Redesigning a minibinder against S-adenosylmethionine decarboxylase

The binder covers a face of beta strands on the S-adenosylmethionine decarboxylase proenzyme from Pseudomonadota, where aromatic and aliphatic side chains lie among histidines and a few charged groups. It has 69 residues and lays two helices and their connecting loop across this surface. All structures and outcomes here are computed predictions, not laboratory measurements.

Target sequence: MSATVASYLPCGRHLIADLYGVAAEKLRDASSMEALLRAAAEAAGAHILFSHFHSFDAGQGITGVVLLAESHITIHTWPEHGYAALDIFICGQAQAELALQYIKQSLAATHCELNRIQRGQSKM

Starting binder: SQNLTKEEIVEMLVKVFKDENEAIEEYLKEKKEKGEKLGFFSEEQFKFIKKNKAELVESVKKKLKEQKS

Co-folded model of the target and the binder:
Amino acid sequence: MSATVASYLPCGRHLIADLYGVAAEKLRDASSMEALLRAAAEAAGAHILFSHFHSFDAGQGITGVVLLAESHITIHTWPEHGYAALDIFICGQAQAELALQYIKQSLAATHCELNRIQRGQSKM
Amino acid sequence: SQNLTKEEIVEMLVKVFKDENEAIEEYLKEKKEKGEKLGFFSEEQFKFIKKNKAELVESVKKKLKEQKS
Repeated sequence: MSATVASYLPCGRHLIADLYGVAAEKLRDASSMEALLRAAAEAAGAHILFSHFHSFDAGQGITGVVLLAESHITIHTWPEHGYAALDIFICGQAQAELALQYIKQSLAATHCELNRIQRGQSKM
Repeated sequence: SQNLTKEEIVEMLVKVFKDENEAIEEYLKEKKEKGEKLGFFSEEQFKFIKKNKAELVESVKKKLKEQKS
């Protein structure tokens, strides 16, 4: 029942957020990051289909994805720089921003640069 | 009706990452054409992420094979 609005609102925009000032230990813990991003998707009212988070060689960070019905959240981290690259593509502007705010607060990011990008050829 | 096969999960991941890569390519191209300053995330980070996404997809394929019921 989670997708009652999706057929009404066309999806087509990525929120790309650059998160700065995040404690390095939060950016190295793949299990905690997976739980956090899943919780953000749930706070946004999204239905989670699958998630997987992968840690790279010592100190190189995490790449992770949460797949949602016709949507996704991805994150890539650089712990030694306190930086995370977050991509949120969720149907409904308000829902995408709820997920973003949940993640920002949970990571205690000190600065966020947000860019809204029209999905490449999605307008065709 | 809502059950995804292992093959469907992998197919969705590949499509999601391809679409994300294309969006990021357009973002970086637009910044360069406008002469706008890039922050930490630039073409070097993007190249690294593309490699990481490919590795993540392979990690998922391996995990799903190990979940034979």

Each candidate makes one or more replacements in the incumbent, the best binder so far. Only a predicted gain carries them forward.

The first candidate is F40L. The binder's loop residue Phe40 rests against target Trp78, His81 and Tyr83. The result is a predicted loss. Leucine keeps the latter two and reaches target Tyr20 but leaves Trp78, suggesting that this aromatic cluster prefers a broad ring.

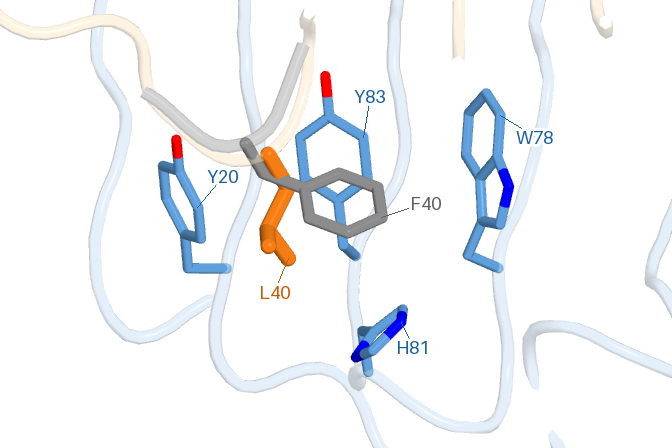
F40L, with the old side chain gray, the new one orange, and target Tyr20, Trp78, His81 and Tyr83 blue. Only one of the repeated predictions is pictured each time, with dashes for its possible hydrogen bonds; the text follows the consensus of the predictions, so the two can differ.

Next door, F41K replaces a ring that touches target Ala85. This too is a predicted loss. Lysine forms a salt bridge with target Asp18, while binder Gln45 leaves target Trp78. The charge pair probably cannot repay the lost packing.

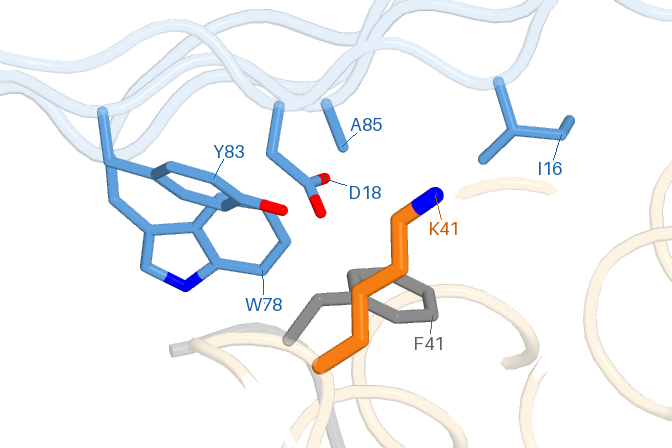
F41K near target Asp18, Trp78 and Ala85.

S59Q lengthens a second-helix serine that hydrogen-bonds to target His52. The prediction is essentially unchanged. Glutamine lies against target His54 instead, apparently an even trade.

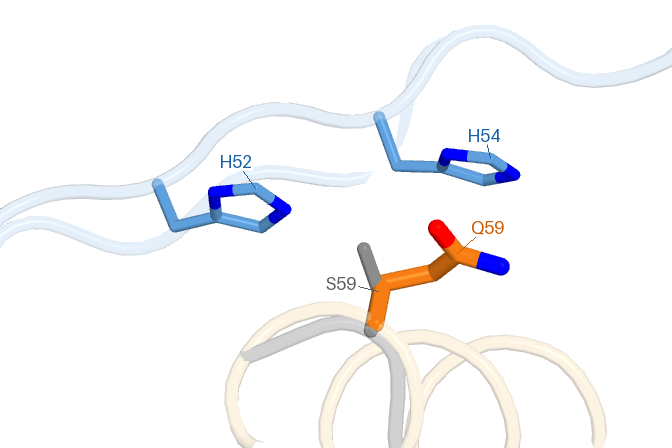
S59Q beside target His52 and His54.

L4W/Y27H/F48L/L56I alters four binder sites: Leu4 on target Leu49, Tyr27 on Asn115 and Ile117, Phe48 on Trp78, and Leu56 on His52, Thr63 and Gly64. The candidate comes out about level with the incumbent. Each new side chain keeps at least one old partner, which may explain the tolerance, though opposing effects could also cancel.

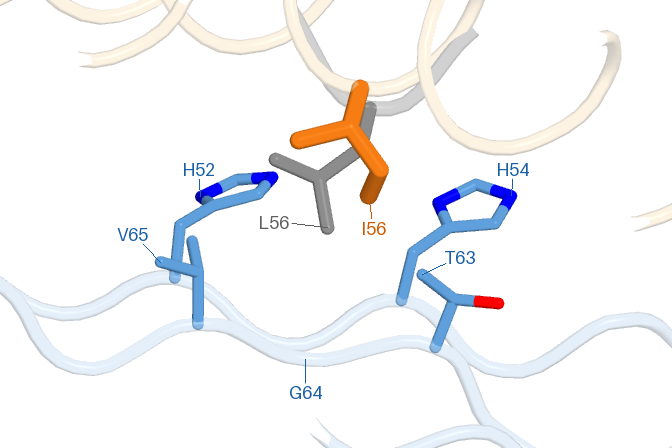
L56I among target His52, His54, Thr63 and Gly64.

In V16A/Q45R/E55R/V60E, binder Val16 starts on target Leu67 and His72, Gln45 on Trp78, Glu55 on Phe56, and Val60 on Phe50 and His52. A large predicted loss follows. Both arginines keep the old partners, alanine loses Leu67, and glutamate hydrogen-bonds to His52 but abandons Phe50. Charge at that nonpolar patch is a plausible cause, though it is not tested alone.

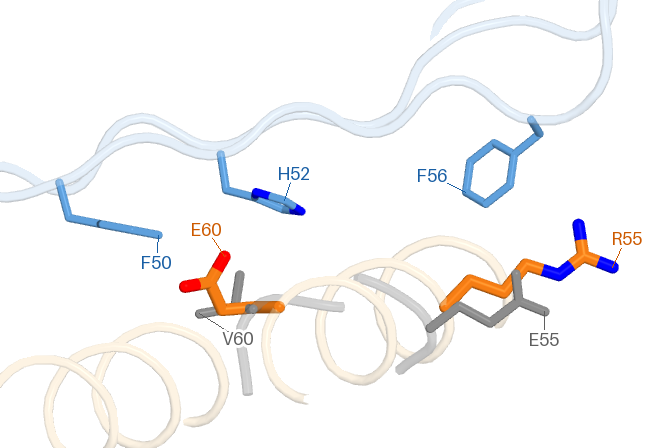
V60E and E55R with target Phe50, His52 and Phe56.

L13I reshapes a first-helix leucine lying on target Val65 and Leu67. It brings a predicted gain and becomes the incumbent. Isoleucine touches target Phe50 and Val65, while binder Phe17 reaches target Thr74 and binder Glu20 adds a hydrogen bond to target His76. Branching nearer the backbone may seat the helix better.

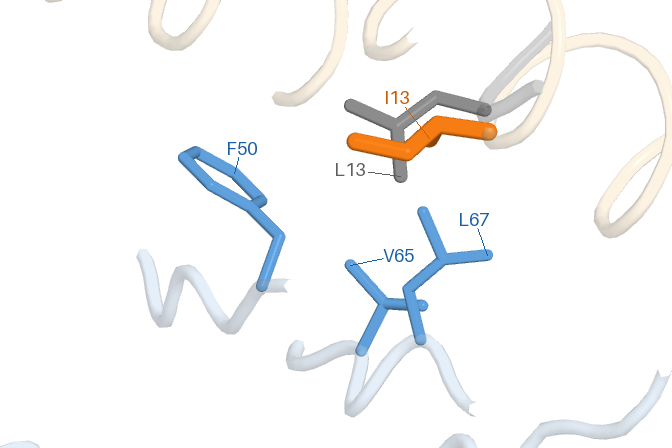
L13I against target Phe50, Val65 and Leu67.

L4P/I13R/E20N/L56M replaces that isoleucine, along with binder Leu4 on target Leu49, Glu20 bonded to Thr74 and His76, and Leu56 on the patch around His52. The predicted loss is large. The binder can no longer be placed reliably, so its contacts are unknown. Arginine in a nonpolar site is one suspect, and removal of the glutamate another.

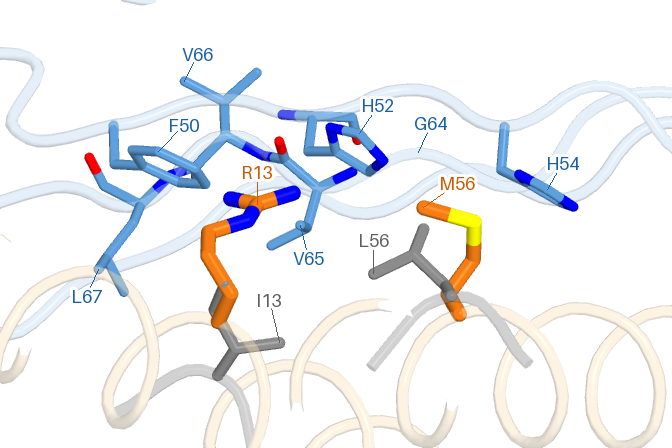
L56M and I13R, laid onto the earlier design's pose, near target Phe50, His52, Val65 and Leu67.

V16A/Y27I/F41M/K63R changes binder Val16 on target His72, Tyr27 on Asn115 and Ile117, Phe41 on Trp78, Tyr83 and Ala85, and Lys63 on His52. A predicted gain carries all four forward. Isoleucine adds target Ile16, and arginine lies on Phe50 while hydrogen-bonding to His52 and the Ser51 backbone. Alanine keeps His72, and methionine only Trp78. The added contacts may drive the gain, but no single replacement can claim it.

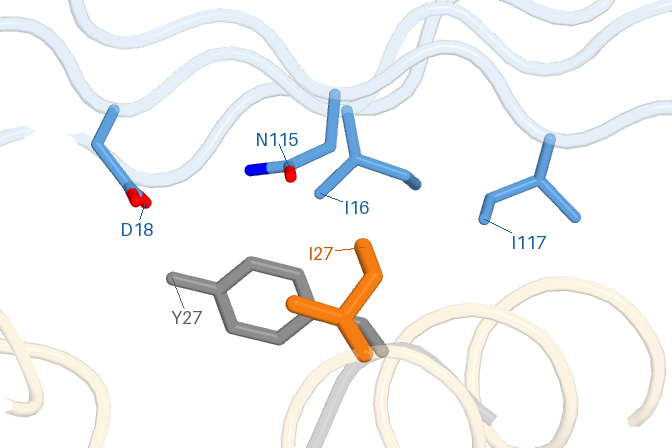
Y27I with target Ile16, Asn115 and Ile117.

F40L returns on this new incumbent, where binder Phe40 touches target Tyr20, Trp78, His81 and Tyr83. The prediction is again a loss. Leucine holds only His81 and Tyr83, and binder Met41 and Gln45 also leave Trp78, so the ring may help position its neighbors.

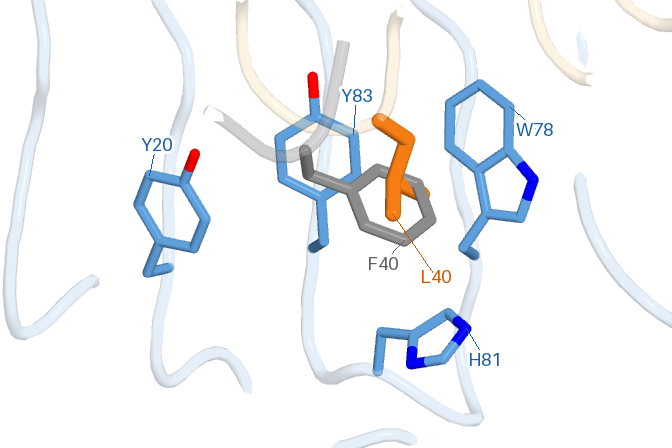
F40L amid target Tyr20, Trp78, His81 and Tyr83.

A16V/F48P/N52D/L56F acts on binder Ala16 at target His72, Phe48 at Trp78, Asn52 at Phe56, and Leu56 around His52 and Thr63. Together they give a predicted loss. Proline and aspartate scarcely reach their partners, and phenylalanine meets target Val65 as binder Ile13 loses it. Proline, which lacks a backbone amide hydrogen, may also disturb the second helix.

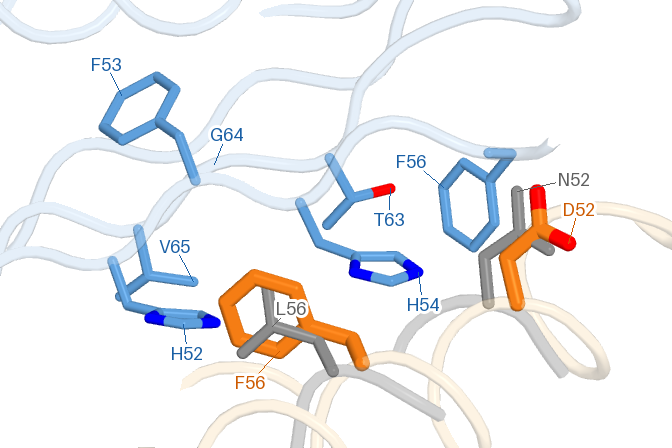
L56F and N52D near target His52, His54, Phe56 and Val65.

F48Y adds a hydroxyl to a binder ring resting on target Trp78. Little changes in the prediction. Tyrosine keeps the contact, and its hydroxyl seems to add nothing useful.

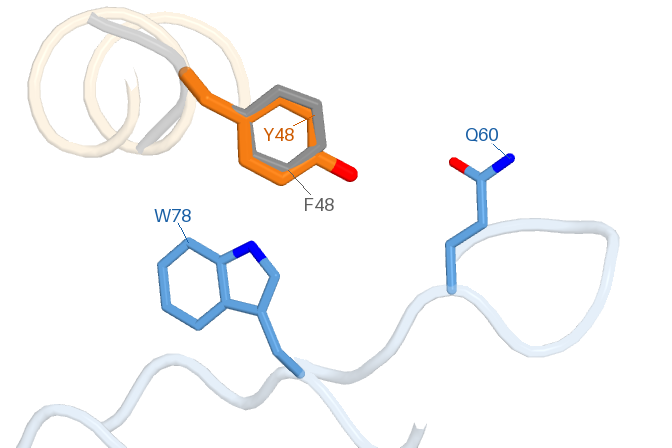
F48Y beside target Gln60 and Trp78.

In Q2N/D19S/I49M/S69Q, binder Gln2 and Ser69 have no steady partners, Asp19 grazes target His14, His72 and Arg119, and Ile49 lies on His76 and Trp78. This set earns a predicted gain and is kept. Serine at 19 hydrogen-bonds to His14, and methionine retains both partners. Binder Glu26 gains a salt bridge to target Arg119, and binder Gln45 trades packing on Trp78 for a hydrogen bond. The inner two replacements are likelier contributors than the terminal ones, though neither is isolated.

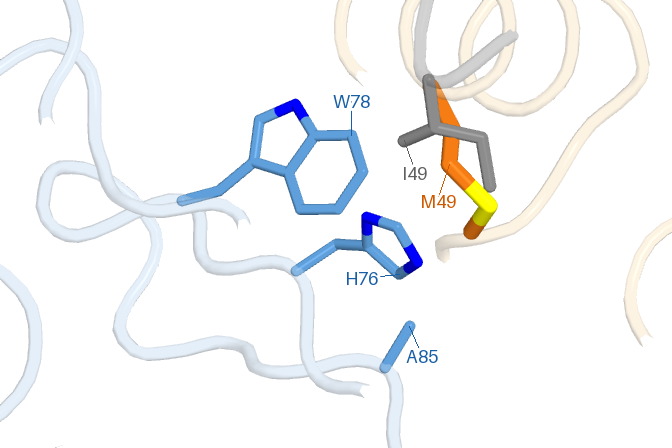
I49M with target His76, Trp78 and Ala85.

F40E puts an acid where the binder's ring meets target Tyr20, Trp78, His81 and Tyr83. A predicted loss results. Glutamate retains only the tyrosines, and binder Met41 loses Trp78 and Tyr83, again suggesting that the ring supports the loop's packing.

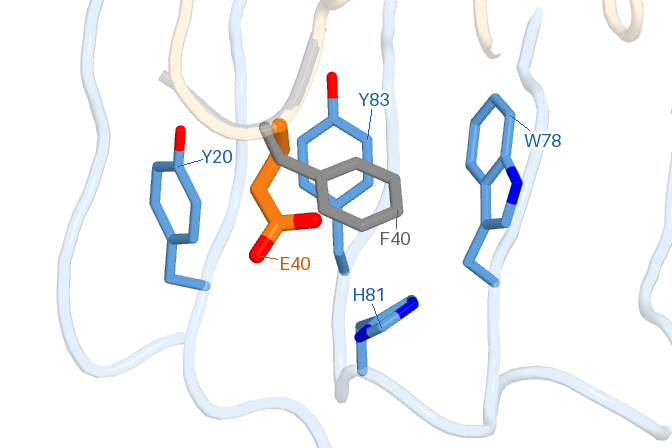
F40E among target Tyr20, Trp78, His81 and Tyr83.

S19A/E22Y/M49K/E55R replaces binder Ser19, bonded to target His14, with Glu22 just brushing Arg119, Met49 on His76 and Trp78, and Glu55 on Phe56 also changing. The outcome is a predicted loss. Tyrosine settles on Arg119, but the His14 bond and binder Glu26's salt bridge disappear. Lysine and arginine keep the old partners. The missing polar contacts, or a partly buried lysine charge, could be responsible.

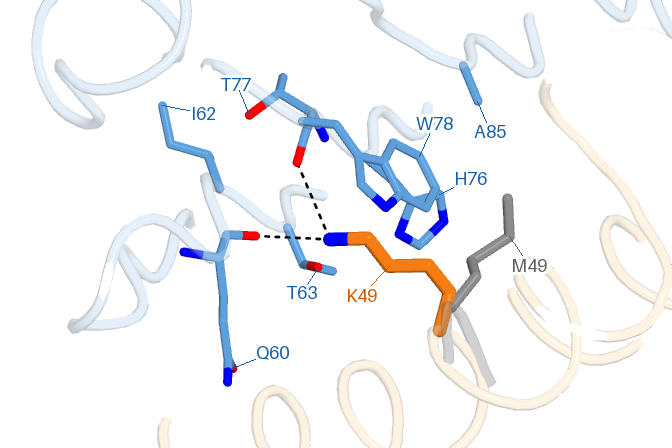
M49K near target Thr63, His76 and Trp78.

E22H changes only the binder glutamate at the fringe of target Arg119. Neither gain nor loss is predicted. Histidine finds no steady partner and binder Glu26 loses its salt bridge, which suggests that this bridge matters little by itself.

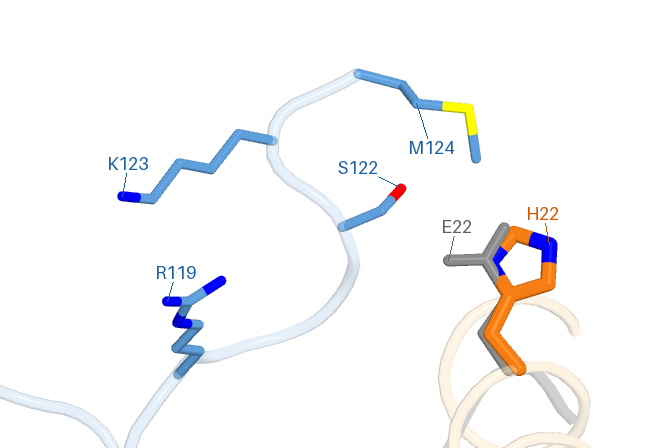
E22H near target Arg119, Ser122, Lys123 and Met124.

E20R/I27V/M49H/V60I involves binder Glu20, bonded to target Thr74 and His76 beside Asp87, plus Ile27 on Ile16, Asn115 and Ile117, Met49 on His76 and Trp78, and Val60 on Phe50 and His52. The candidate suffers a large predicted loss. Valine keeps its partners, but histidine loses Trp78 and isoleucine loses Phe50. Arginine looks a better charge match for Asp87, yet forfeits both hydrogen bonds, which may matter more.

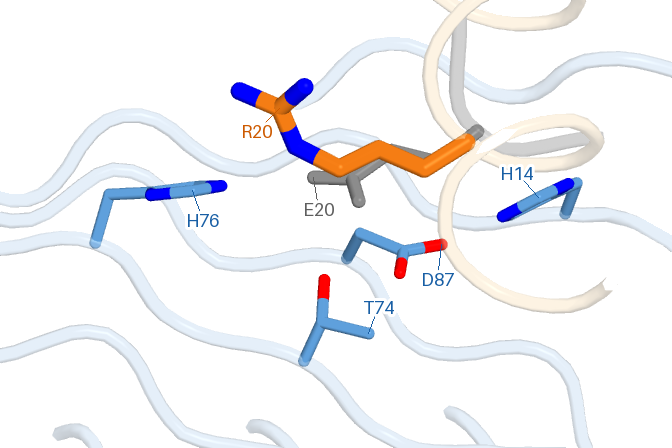
E20R with target His14, Thr74, His76 and Asp87.

A16N/E20Y/M41I/R63N changes the same glutamate, together with binder Ala16 on target His72, Met41 on Trp78 and Tyr83, and Arg63 on Phe50, Ser51 and His52. Here too the predicted loss is large. Asparagine at 16 gains a hydrogen bond to His72, but positions 20 and 63 lose theirs and isoleucine leaves Trp78. These losses probably outweigh the new bond.

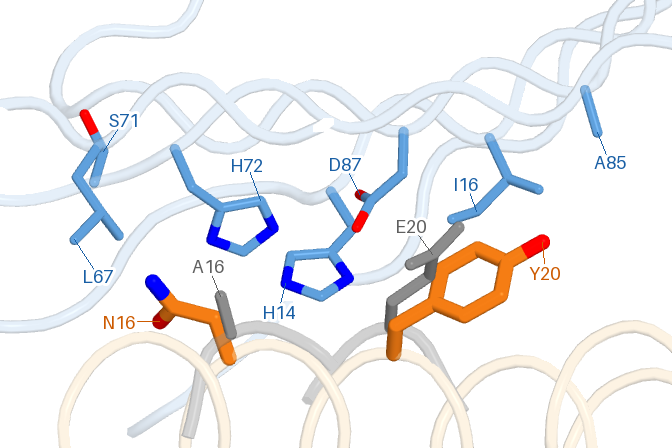
E20Y and A16N near target Ile16, His72 and Asp87.

E26L/F48H/K53R/R63Q alters binder Glu26, paired with target Arg119, as well as Phe48 on Trp78, Lys53 on His76, and Arg63 on Phe50, Ser51 and His52. It yields a predicted loss. Leucine moves to target Ile117, while histidine and arginine keep the old partners. Glutamine holds only His52, so shorter reach at 63 is a possible cause.

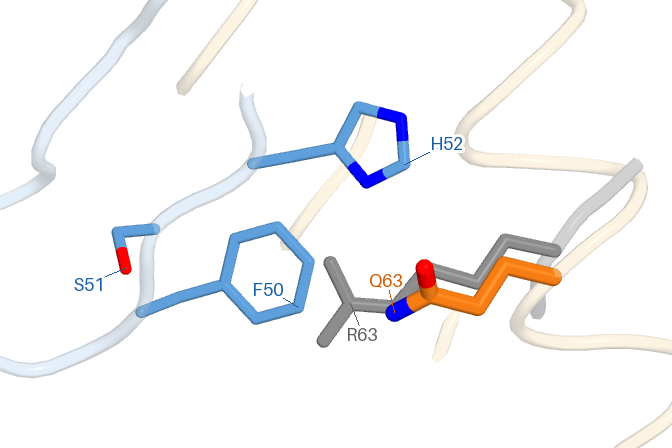
R63Q beside target Phe50, Ser51 and His52.

The best design is therefore Q2N/L13I/V16A/D19S/Y27I/F41M/I49M/K63R/S69Q, a large predicted gain over the start, with a confidently modelled interface.

Final binder: SNNLTKEEIVEMIVKAFKSENEAIEEILKEKKEKGEKLGFMSEEQFKFMKKNKAELVESVKKRLKEQKQ

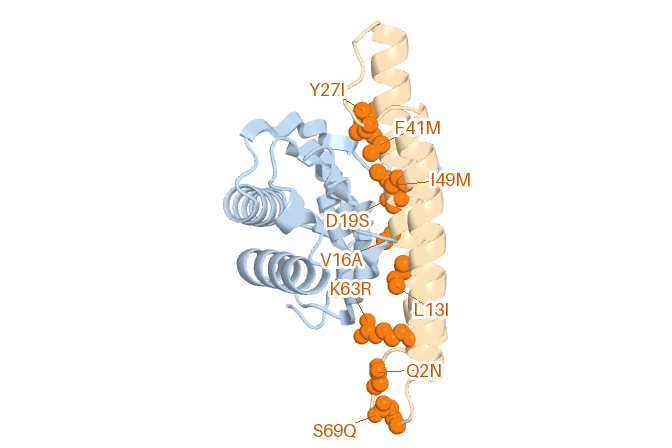
The final complex, with the target pale blue, the binder pale orange and side chains that differ from the start as orange spheres.

The predictions favor nonpolar packing across the strands, supported by well-placed hydrogen bonds. The firmest evidence, from single replacements, is for binder Phe40 in the aromatic cluster around target Trp78, and for binder Ile13 over target Phe50 and Val65. Grouped replacements point to nonpolar side chains at binder positions 27, 41, 49 and 60. They also support binder Ser19 bonding to target His14, Glu20 bonding to Thr74 and His76 despite nearby Asp87, and Arg63 reaching the Ser51 backbone.

Binder positions 22, 48 and 59 tolerate the single replacements tried. The predictions disfavor removing the ring at 40 or placing lysine at 41. Less certainly, because other replacements come with them, they argue against charges at 13, 49 or 60, proline in the second helix, and giving up the binder's Glu20 or Arg63.